Target, Secretion system C-terminal sorting domain-containing protein from Bacteroidota: MKKLLLITFLLFFSFSFAQQNRERSIVVSKNEPTLTLSSVTAYPNPFRLTTRINFRSTKNQLIEFSLKNLLGKTVYLEQINGKIGYNTIPFNRANLTKGMYIYTLQTETEIISKRLIIR

Starting minibinder: SPHYTEEEVLAMLEFIKAFAQIMLKEDPNKKDLKALLSIAKTLESTDDKELLKKLLKVAERLKKEAEKSKEDDAPYIAAIFKQVIPVLKSLISQ

Folding the sequences together gives this model.
């Protein structure tokens, strides 16, 4: 009885520890959102005419892709229906001048920003 | 001499802040990037010429460092601060 209860408690504690690590991420996300986007990259970067913004998503969700110039002006905006798994956003420089920009992928809970360089 | 609206200055500070945050993910202990971020955040809510002068000094160091760097993005980083520095000098002299 006592040894069985102790063994059960230790197994429950180990399971709770693994669950606590996941719940610690969830609790941190109340103050710092849990990331659903990962592996965000632009390739090629730098680029001359076209590039692709690639990312993974853990859920089907609406994602706002935006690009800002040095003066903080939004010079491109697109709504993306993000799918579970790999996603790709084709991007054309259009009339944008060469230089460094910041692109942002924004969801309801997170924002990821990275450099985009037009050469 | 050029005049910059409050909206333009705040937008530039937001870009600088976002740039610093991005770079700090790659180099978390870079003191000049931490200073860049901290000063830009404070200047969004406080009009302070001494903070502008500090931001200018940090921007000049980061520009100089980028000009010496062999990284692929270094020329573009230097170009950012080459454009930011005149704006800061204009704001300080107002």
């Amino acid at each position: 009885m006592k040894k069985l209860l102790l063994i059960t408690f230790l197994l429950f504690f180990s399971f709770s520890f693994a669950q606590q690590n996941r719940e610690r991420s969830i609790v941190v996300s109340k103050n710092e959102p849990t990331l659903t986007l990962s592996s965000v990259t632009a390739y090629p970067n730098p680029f001359r005419l076209t590039t692709r913004i690639n990312f993974r998503s853990t859920k089907n969700q609406l994602i706002e892709f935006s690009l800002k110039n040095l003066l903080g002006k939004t010079v491109y905006l697109e709504q993306i229906n993000g799918k579970i798994g790999y996603n790709t956003i084709p991007f054309n420089r259009a009339n944008l001048t060469k230089g460094m920009y910041i692109y942002t992928l924004q969801t309801e809970t997170e924002i990821i920003s990275k450099r985009l360089i037009i050469r | 001499s050029p005049h910059y609206t409050e909206e333009e200055v705040l937008a530039m500070l937001e870009f600088i802040k976002a740039f610093a945050q991005i770079m700090l993910k790659e180099d978390p202990n870079k003191k000049d990037l931490k200073a860049l971020l901290s000063i830009a955040k404070t200047l969004e809510s406080t009009d302070d010429k001494e903070l502008l002068k500090k931001l200018l000094k940090v921007a000049e160091r980061l520009k100089k460092e980028a000009e010496k760097s062999k990284e692929d993005d270094a020329p573009y980083i230097a170009a950012i601060f080459k454009q930011v520095i005149p704006v800061l000098k204009s704001l300080i002299s107002q």

All structures and binding outcomes here are computational predictions, and none has been measured.

## Design 1

Do M12Y and I22N, in the binder's helix 1, improve on the parent, the starting sequence, whose placement on the target is uncertain?

Result: No, predicted binding takes a step backward. Neither version docks reliably, so contacts cannot explain why.

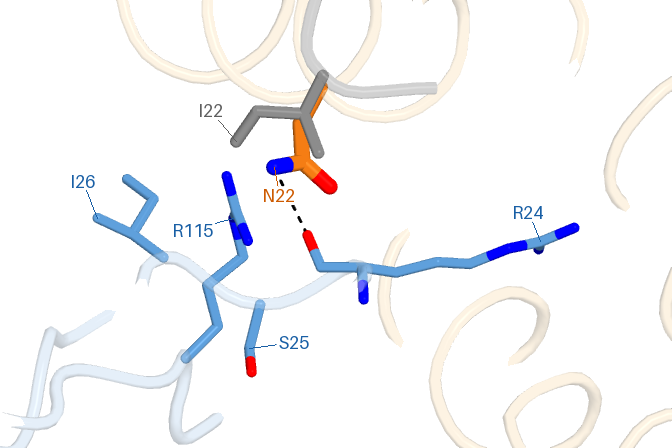
I22N near target R24, S25, I26 and R115, with the parent laid onto the new pose (old side chain gray, new orange, target residues blue). The close-ups each come from a single predicted structure, whose polar contacts are dashed; only those that persist from model to model count as bonds in the text.

## Design 2

Would A11N in helix 1 and I80Y in helix 4 make that same parent bind less well?

Result: No, it is predicted to bind far better, and both changes are kept. A defined pose appears, with N11 against target G72 and Y80 against target L70 and M100. The aromatic ring plausibly suits those hydrophobic neighbours, but neither change can be credited alone.

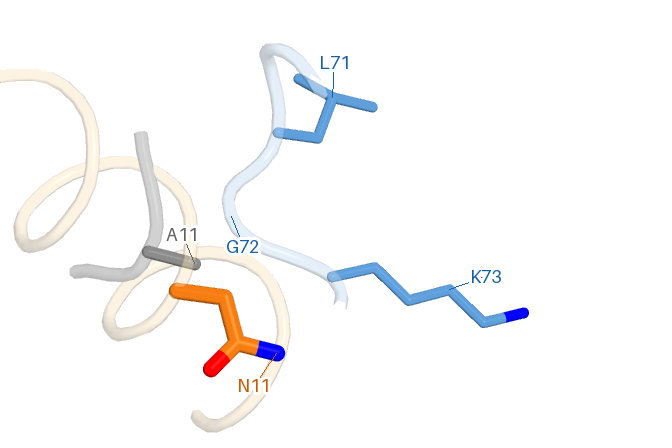
A11N beside target L71, G72 and K73.

## Design 3

Q83, in helix 4, rests on target L70. What's the verdict on Q83V?

Result: Favourable: predicted binding improves, and this becomes the parent. V83 touches both target L70 and L71, which probably suit a compact nonpolar side chain better than a polar amide.

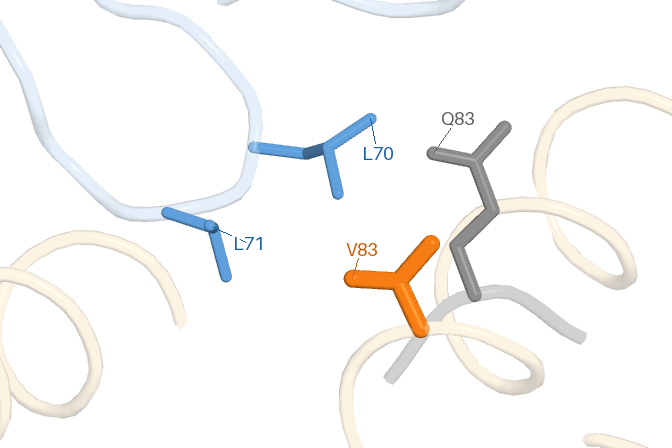
Q83V beside target L70 and L71.

## Design 4

In helix 4, Y76 meets target G99 and I117, while V83 meets target L70 and L71. How does Y76R with V83G compare with the parent?

Result: It falls far short in predicted affinity and has no reliable pose. Glycine removes a side chain and may loosen the helix, while arginine replaces a ring with a flexible charge. Either could be responsible.

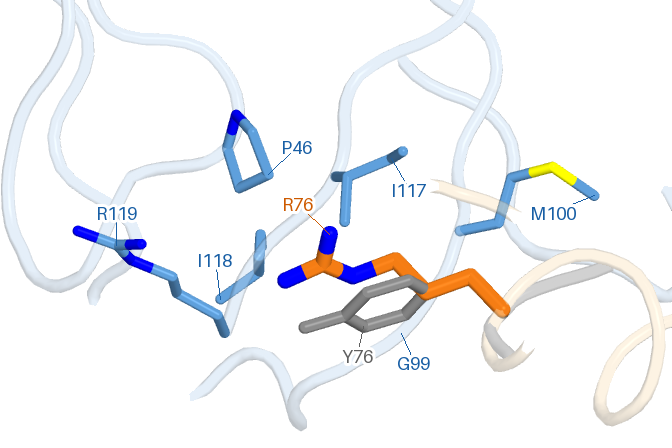
Y76R, laid onto the parent's pose, near target P46, G99, M100, I117, I118 and R119.

## Design 5

Neither E6 in helix 1 nor L88 in helix 4 consistently touches the target. Are E6A and L88A together neutral?

Result: No, they are predicted to be beneficial, and both carry forward. Neither alanine makes a lasting contact, but binder M12 now meets target L71, so the effect may be indirect.

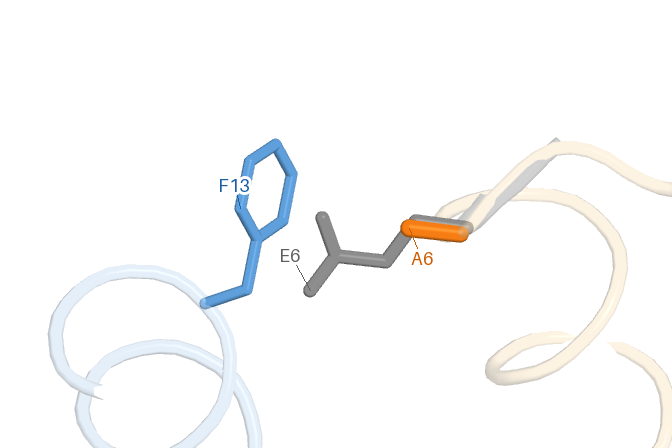
E6A and target F13, with the parent laid onto the new pose.

## Design 6

M12, in helix 1, lies against target L71. Is M12L better, worse or a tie?

Result: Worse in predicted binding, so methionine stays. L12 still touches target L71 and adds a hydrogen bond between their backbones, leaving the loss unexplained.

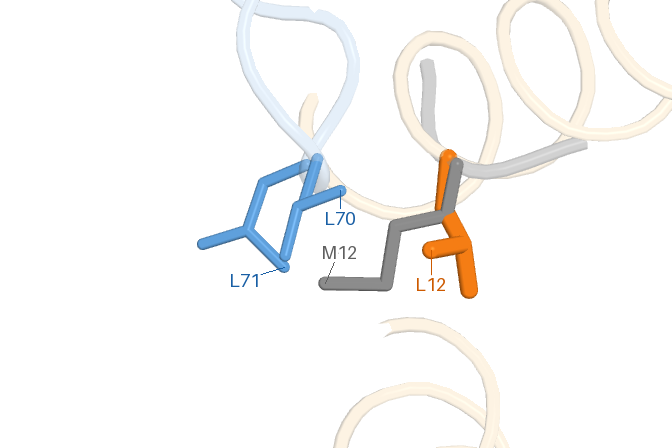
M12L beside target L70 and L71.

## Design 7

F15, in helix 1, nestles among target K68, N69, L70, G72, M100, Y101 and I102, while binder Y76 meets target G99 and I117. Is F15S with Y76E an improvement?

Result: No, it's a predicted step backward. The pose shifts, and S15 hydrogen-bonds to the backbone of target L70. Binder E76 touches target M100 and I117, and binder E76 and D72 form salt bridges with target R119. These apparently cannot replace the lost aromatic packing, which includes binder F19 on target R115 and binder Y80 on target M100.

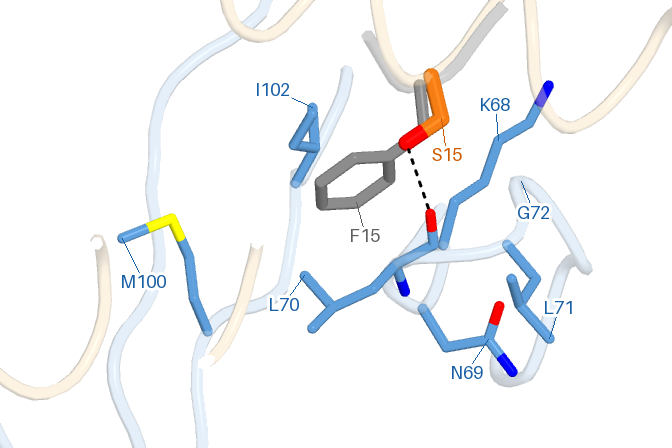
F15S among target K68, N69, L70, L71, G72, M100 and I102.

## Design 8

In helix 1, Q21 has no regular partner, while I22 sits against target I102, S113, K114 and R115. Would Q21I with I22K bind less well?

Result: Yes, far less well by prediction, with no dependable pose. A lysine near target K114 and R115 may bring repulsion and spoil packing, though Q21I could contribute.

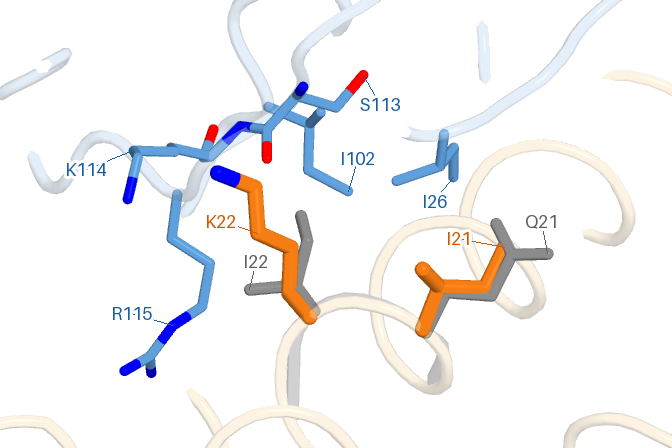
I22K and Q21I, laid onto the parent's pose, near target I26, I102, S113, K114 and R115.

## Design 9

K17, in helix 1, makes no lasting target contact, and V83 in this parent touches only target L70. What's the verdict on K17T with V83Y?

Result: Unfavourable, with weaker predicted binding. T17 finds no partner, and Y83 reaches target L70 and L71 in a shifted pose. Tyrosine may be too bulky here, or threonine may weaken the helix.

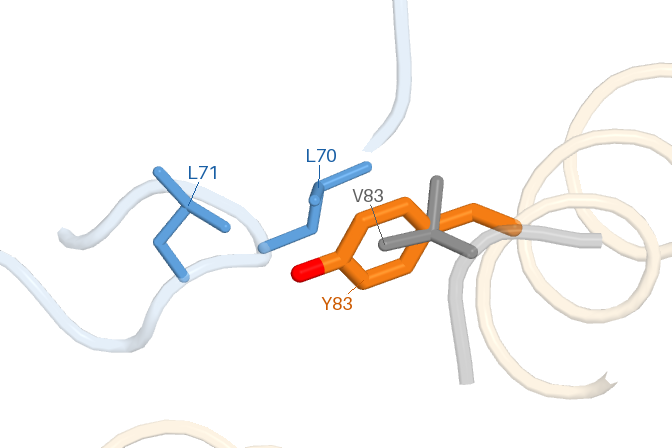
V83Y beside target L70 and L71.

## Design 10

Binder F15 spans the target's L70 loop and I102 strand, and binder Y76 meets target G99 and I117. How does F15A with Y76E compare with the parent?

Result: It falls short in predicted affinity. A15 only grazes the patch the ring covered. E76 and D72 again pair with target R119, while binder F19 and Y80 lose target R115 and M100, respectively. Lost packing again seems to outweigh the salt bridges.

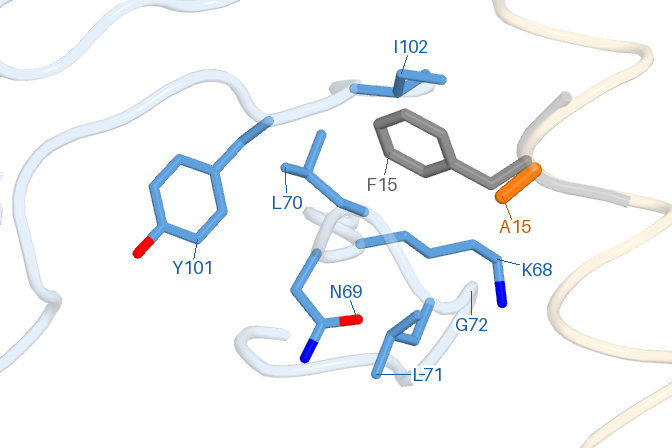
F15A among target K68, N69, L70, L71, G72, Y101 and I102.

## Design 11

F15V and Y76L put aliphatic side chains where those same rings touch the target. Is the pair neutral?

Result: No, it is predicted to be highly detrimental. V15 retains only target L70, and binder L76 only target I117. The pose moves, separating binder I22 from target I102 and R115, and binder M23 from target R115. Hydrophobicity without the rings' size and shape appears insufficient.

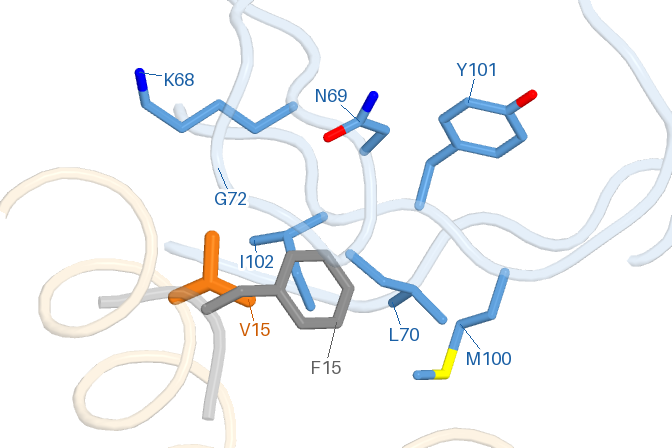
F15V among target K68, N69, L70, G72, M100, Y101 and I102.

## Design 12

F15T changes only the ring spanning the target's loop and strand. Better, worse or a tie?

Result: Far worse in predicted binding. T15 touches target L70 and hydrogen-bonds to the backbone of target G72, while target L71 loses binder M12 and gains binder V83. This isolates F15's importance, probably as a broad nonpolar surface. It also hints that Y76E cushions the loss in designs 7 and 10.

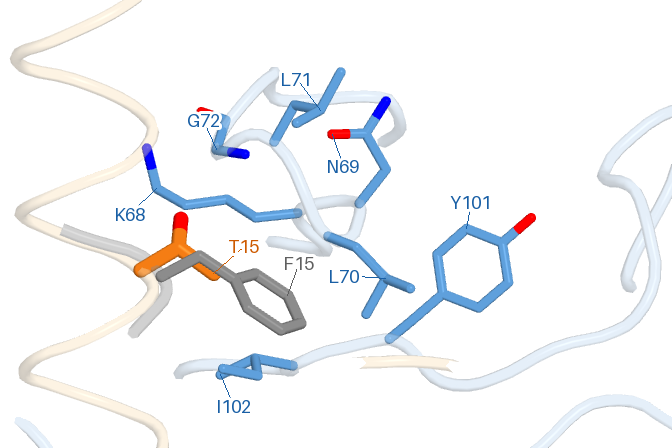
F15T among target K68, N69, L70, L71, G72, Y101 and I102.

## Design 13

Binder N11 touches target G72, and binder V83 touches target L70. Is restoring the starting residues, N11A and V83Q, an improvement?

Result: No, predicted binding takes a large step backward. Both positions keep their partners, but binder F15 loses target G72. The direction agrees with design 3, though the contacts hardly explain the size, and N11A's share is unknown.

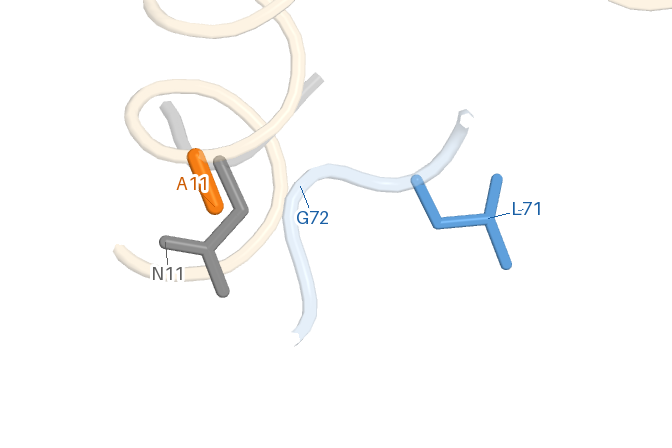
N11A beside target L71 and G72.

## Design 14

Q21 and K25, in helix 1, lack consistent target partners. Would Q21K with K25E bind less well?

Result: No, it is expected to bind about as well, and the parent stays. K21 remains free, while E25 forms a salt bridge with target K114. Such pairs may gain little when they compete with water.

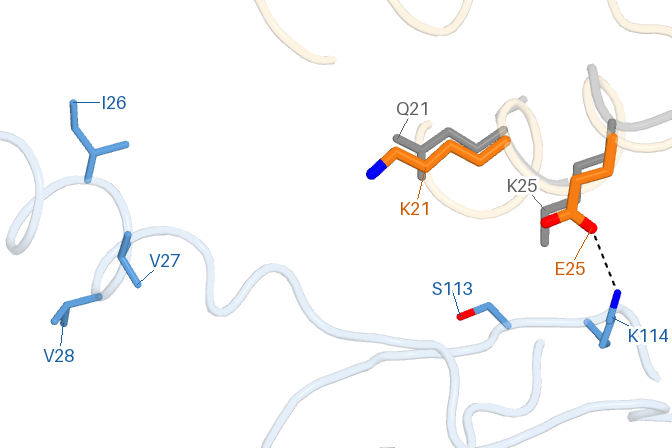
K25E and Q21K near target I26, V27, V28, S113 and K114.

## Design 15

What's the verdict on K25R, which changes only that unpartnered lysine?

Result: Neutral. Predicted binding is essentially unchanged, and lysine stays. R25 hydrogen-bonds to the backbone of target S113, again suggesting that a polar contact here adds little.

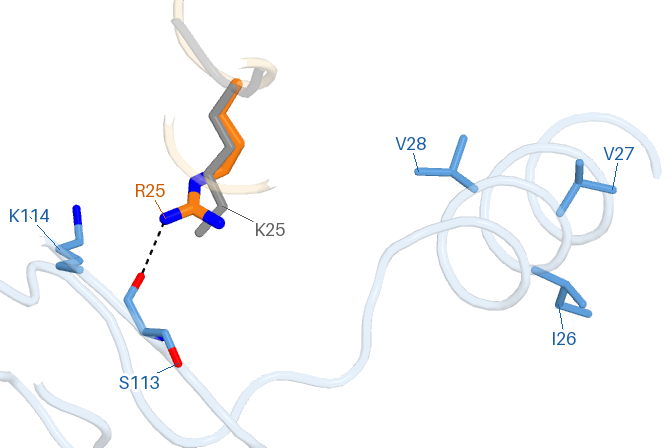
K25R near target I26, V27, V28, S113 and K114.

## Design 16

Binder Q21 has no stable contact, and Y76 rests on target G99 and I117. How does Q21W with Y76F compare with the parent?

Result: It falls short in predicted affinity. W21 just brushes target S113, while binder F76 keeps tyrosine's partners and adds target R119. The contacts do not reveal whether the added bulk or the missing hydroxyl is responsible.

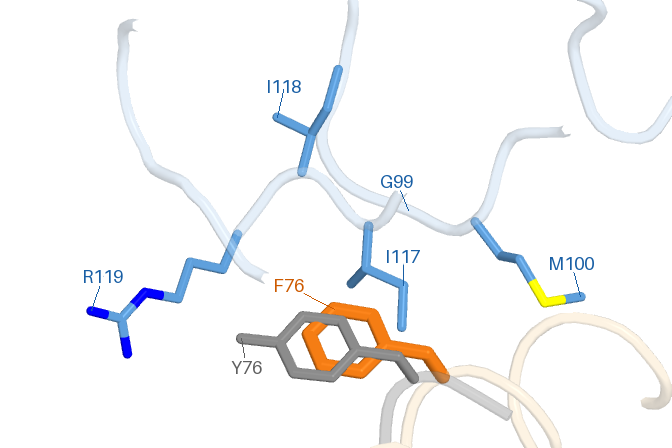
Y76F near target G99, M100, I117, I118 and R119.

## Which design ranks highest?

Design 5 does, carrying E6A, A11N, I80Y, Q83V and L88A. It is predicted to bind far better than the start, with a confidently modelled interface.

Final sequence: SPHYTAEEVLNMLEFIKAFAQIMLKEDPNKKDLKALLSIAKTLESTDDKELLKKLLKVAERLKKEAEKSKEDDAPYIAAYFKVVIPVAKSLISQ

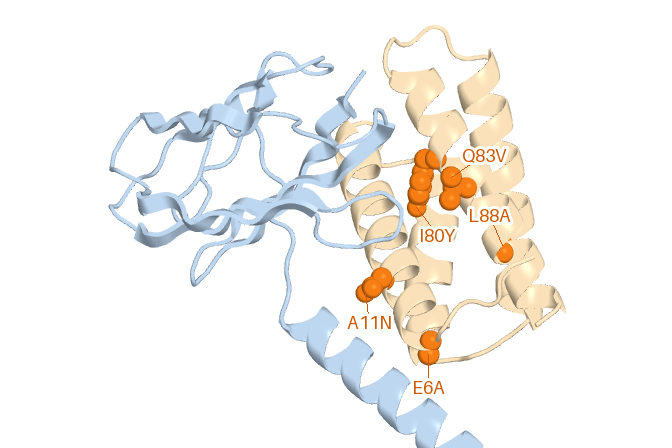
The final complex, with the target pale blue, the binder pale orange and side chains that differ from the start as orange spheres.

## What does this target want from a binder?

The predictions favour broad, largely nonpolar packing from binder helices 1 and 4. In helix 1, the clearest preference is phenylalanine at 15, between the target's L70 loop and I102 strand. Methionine is preferred to leucine at binder position 12, and paired changes support asparagine at 11 and isoleucine at 22.

In helix 4, they favour a compact valine at 83 against target L70. Tyrosines at binder positions 76 and 80 cover target I117 and M100, though neither is tested alone. Binder D73 forms a salt bridge with target R115, but is never varied.

The predictions argue against shrinking binder F15, trading aromatic packing for polar contacts and, less certainly, placing positive charge at 22 or 76, or glycine or tyrosine at 83. Extra polar contacts from binder position 25 bring no predicted gain.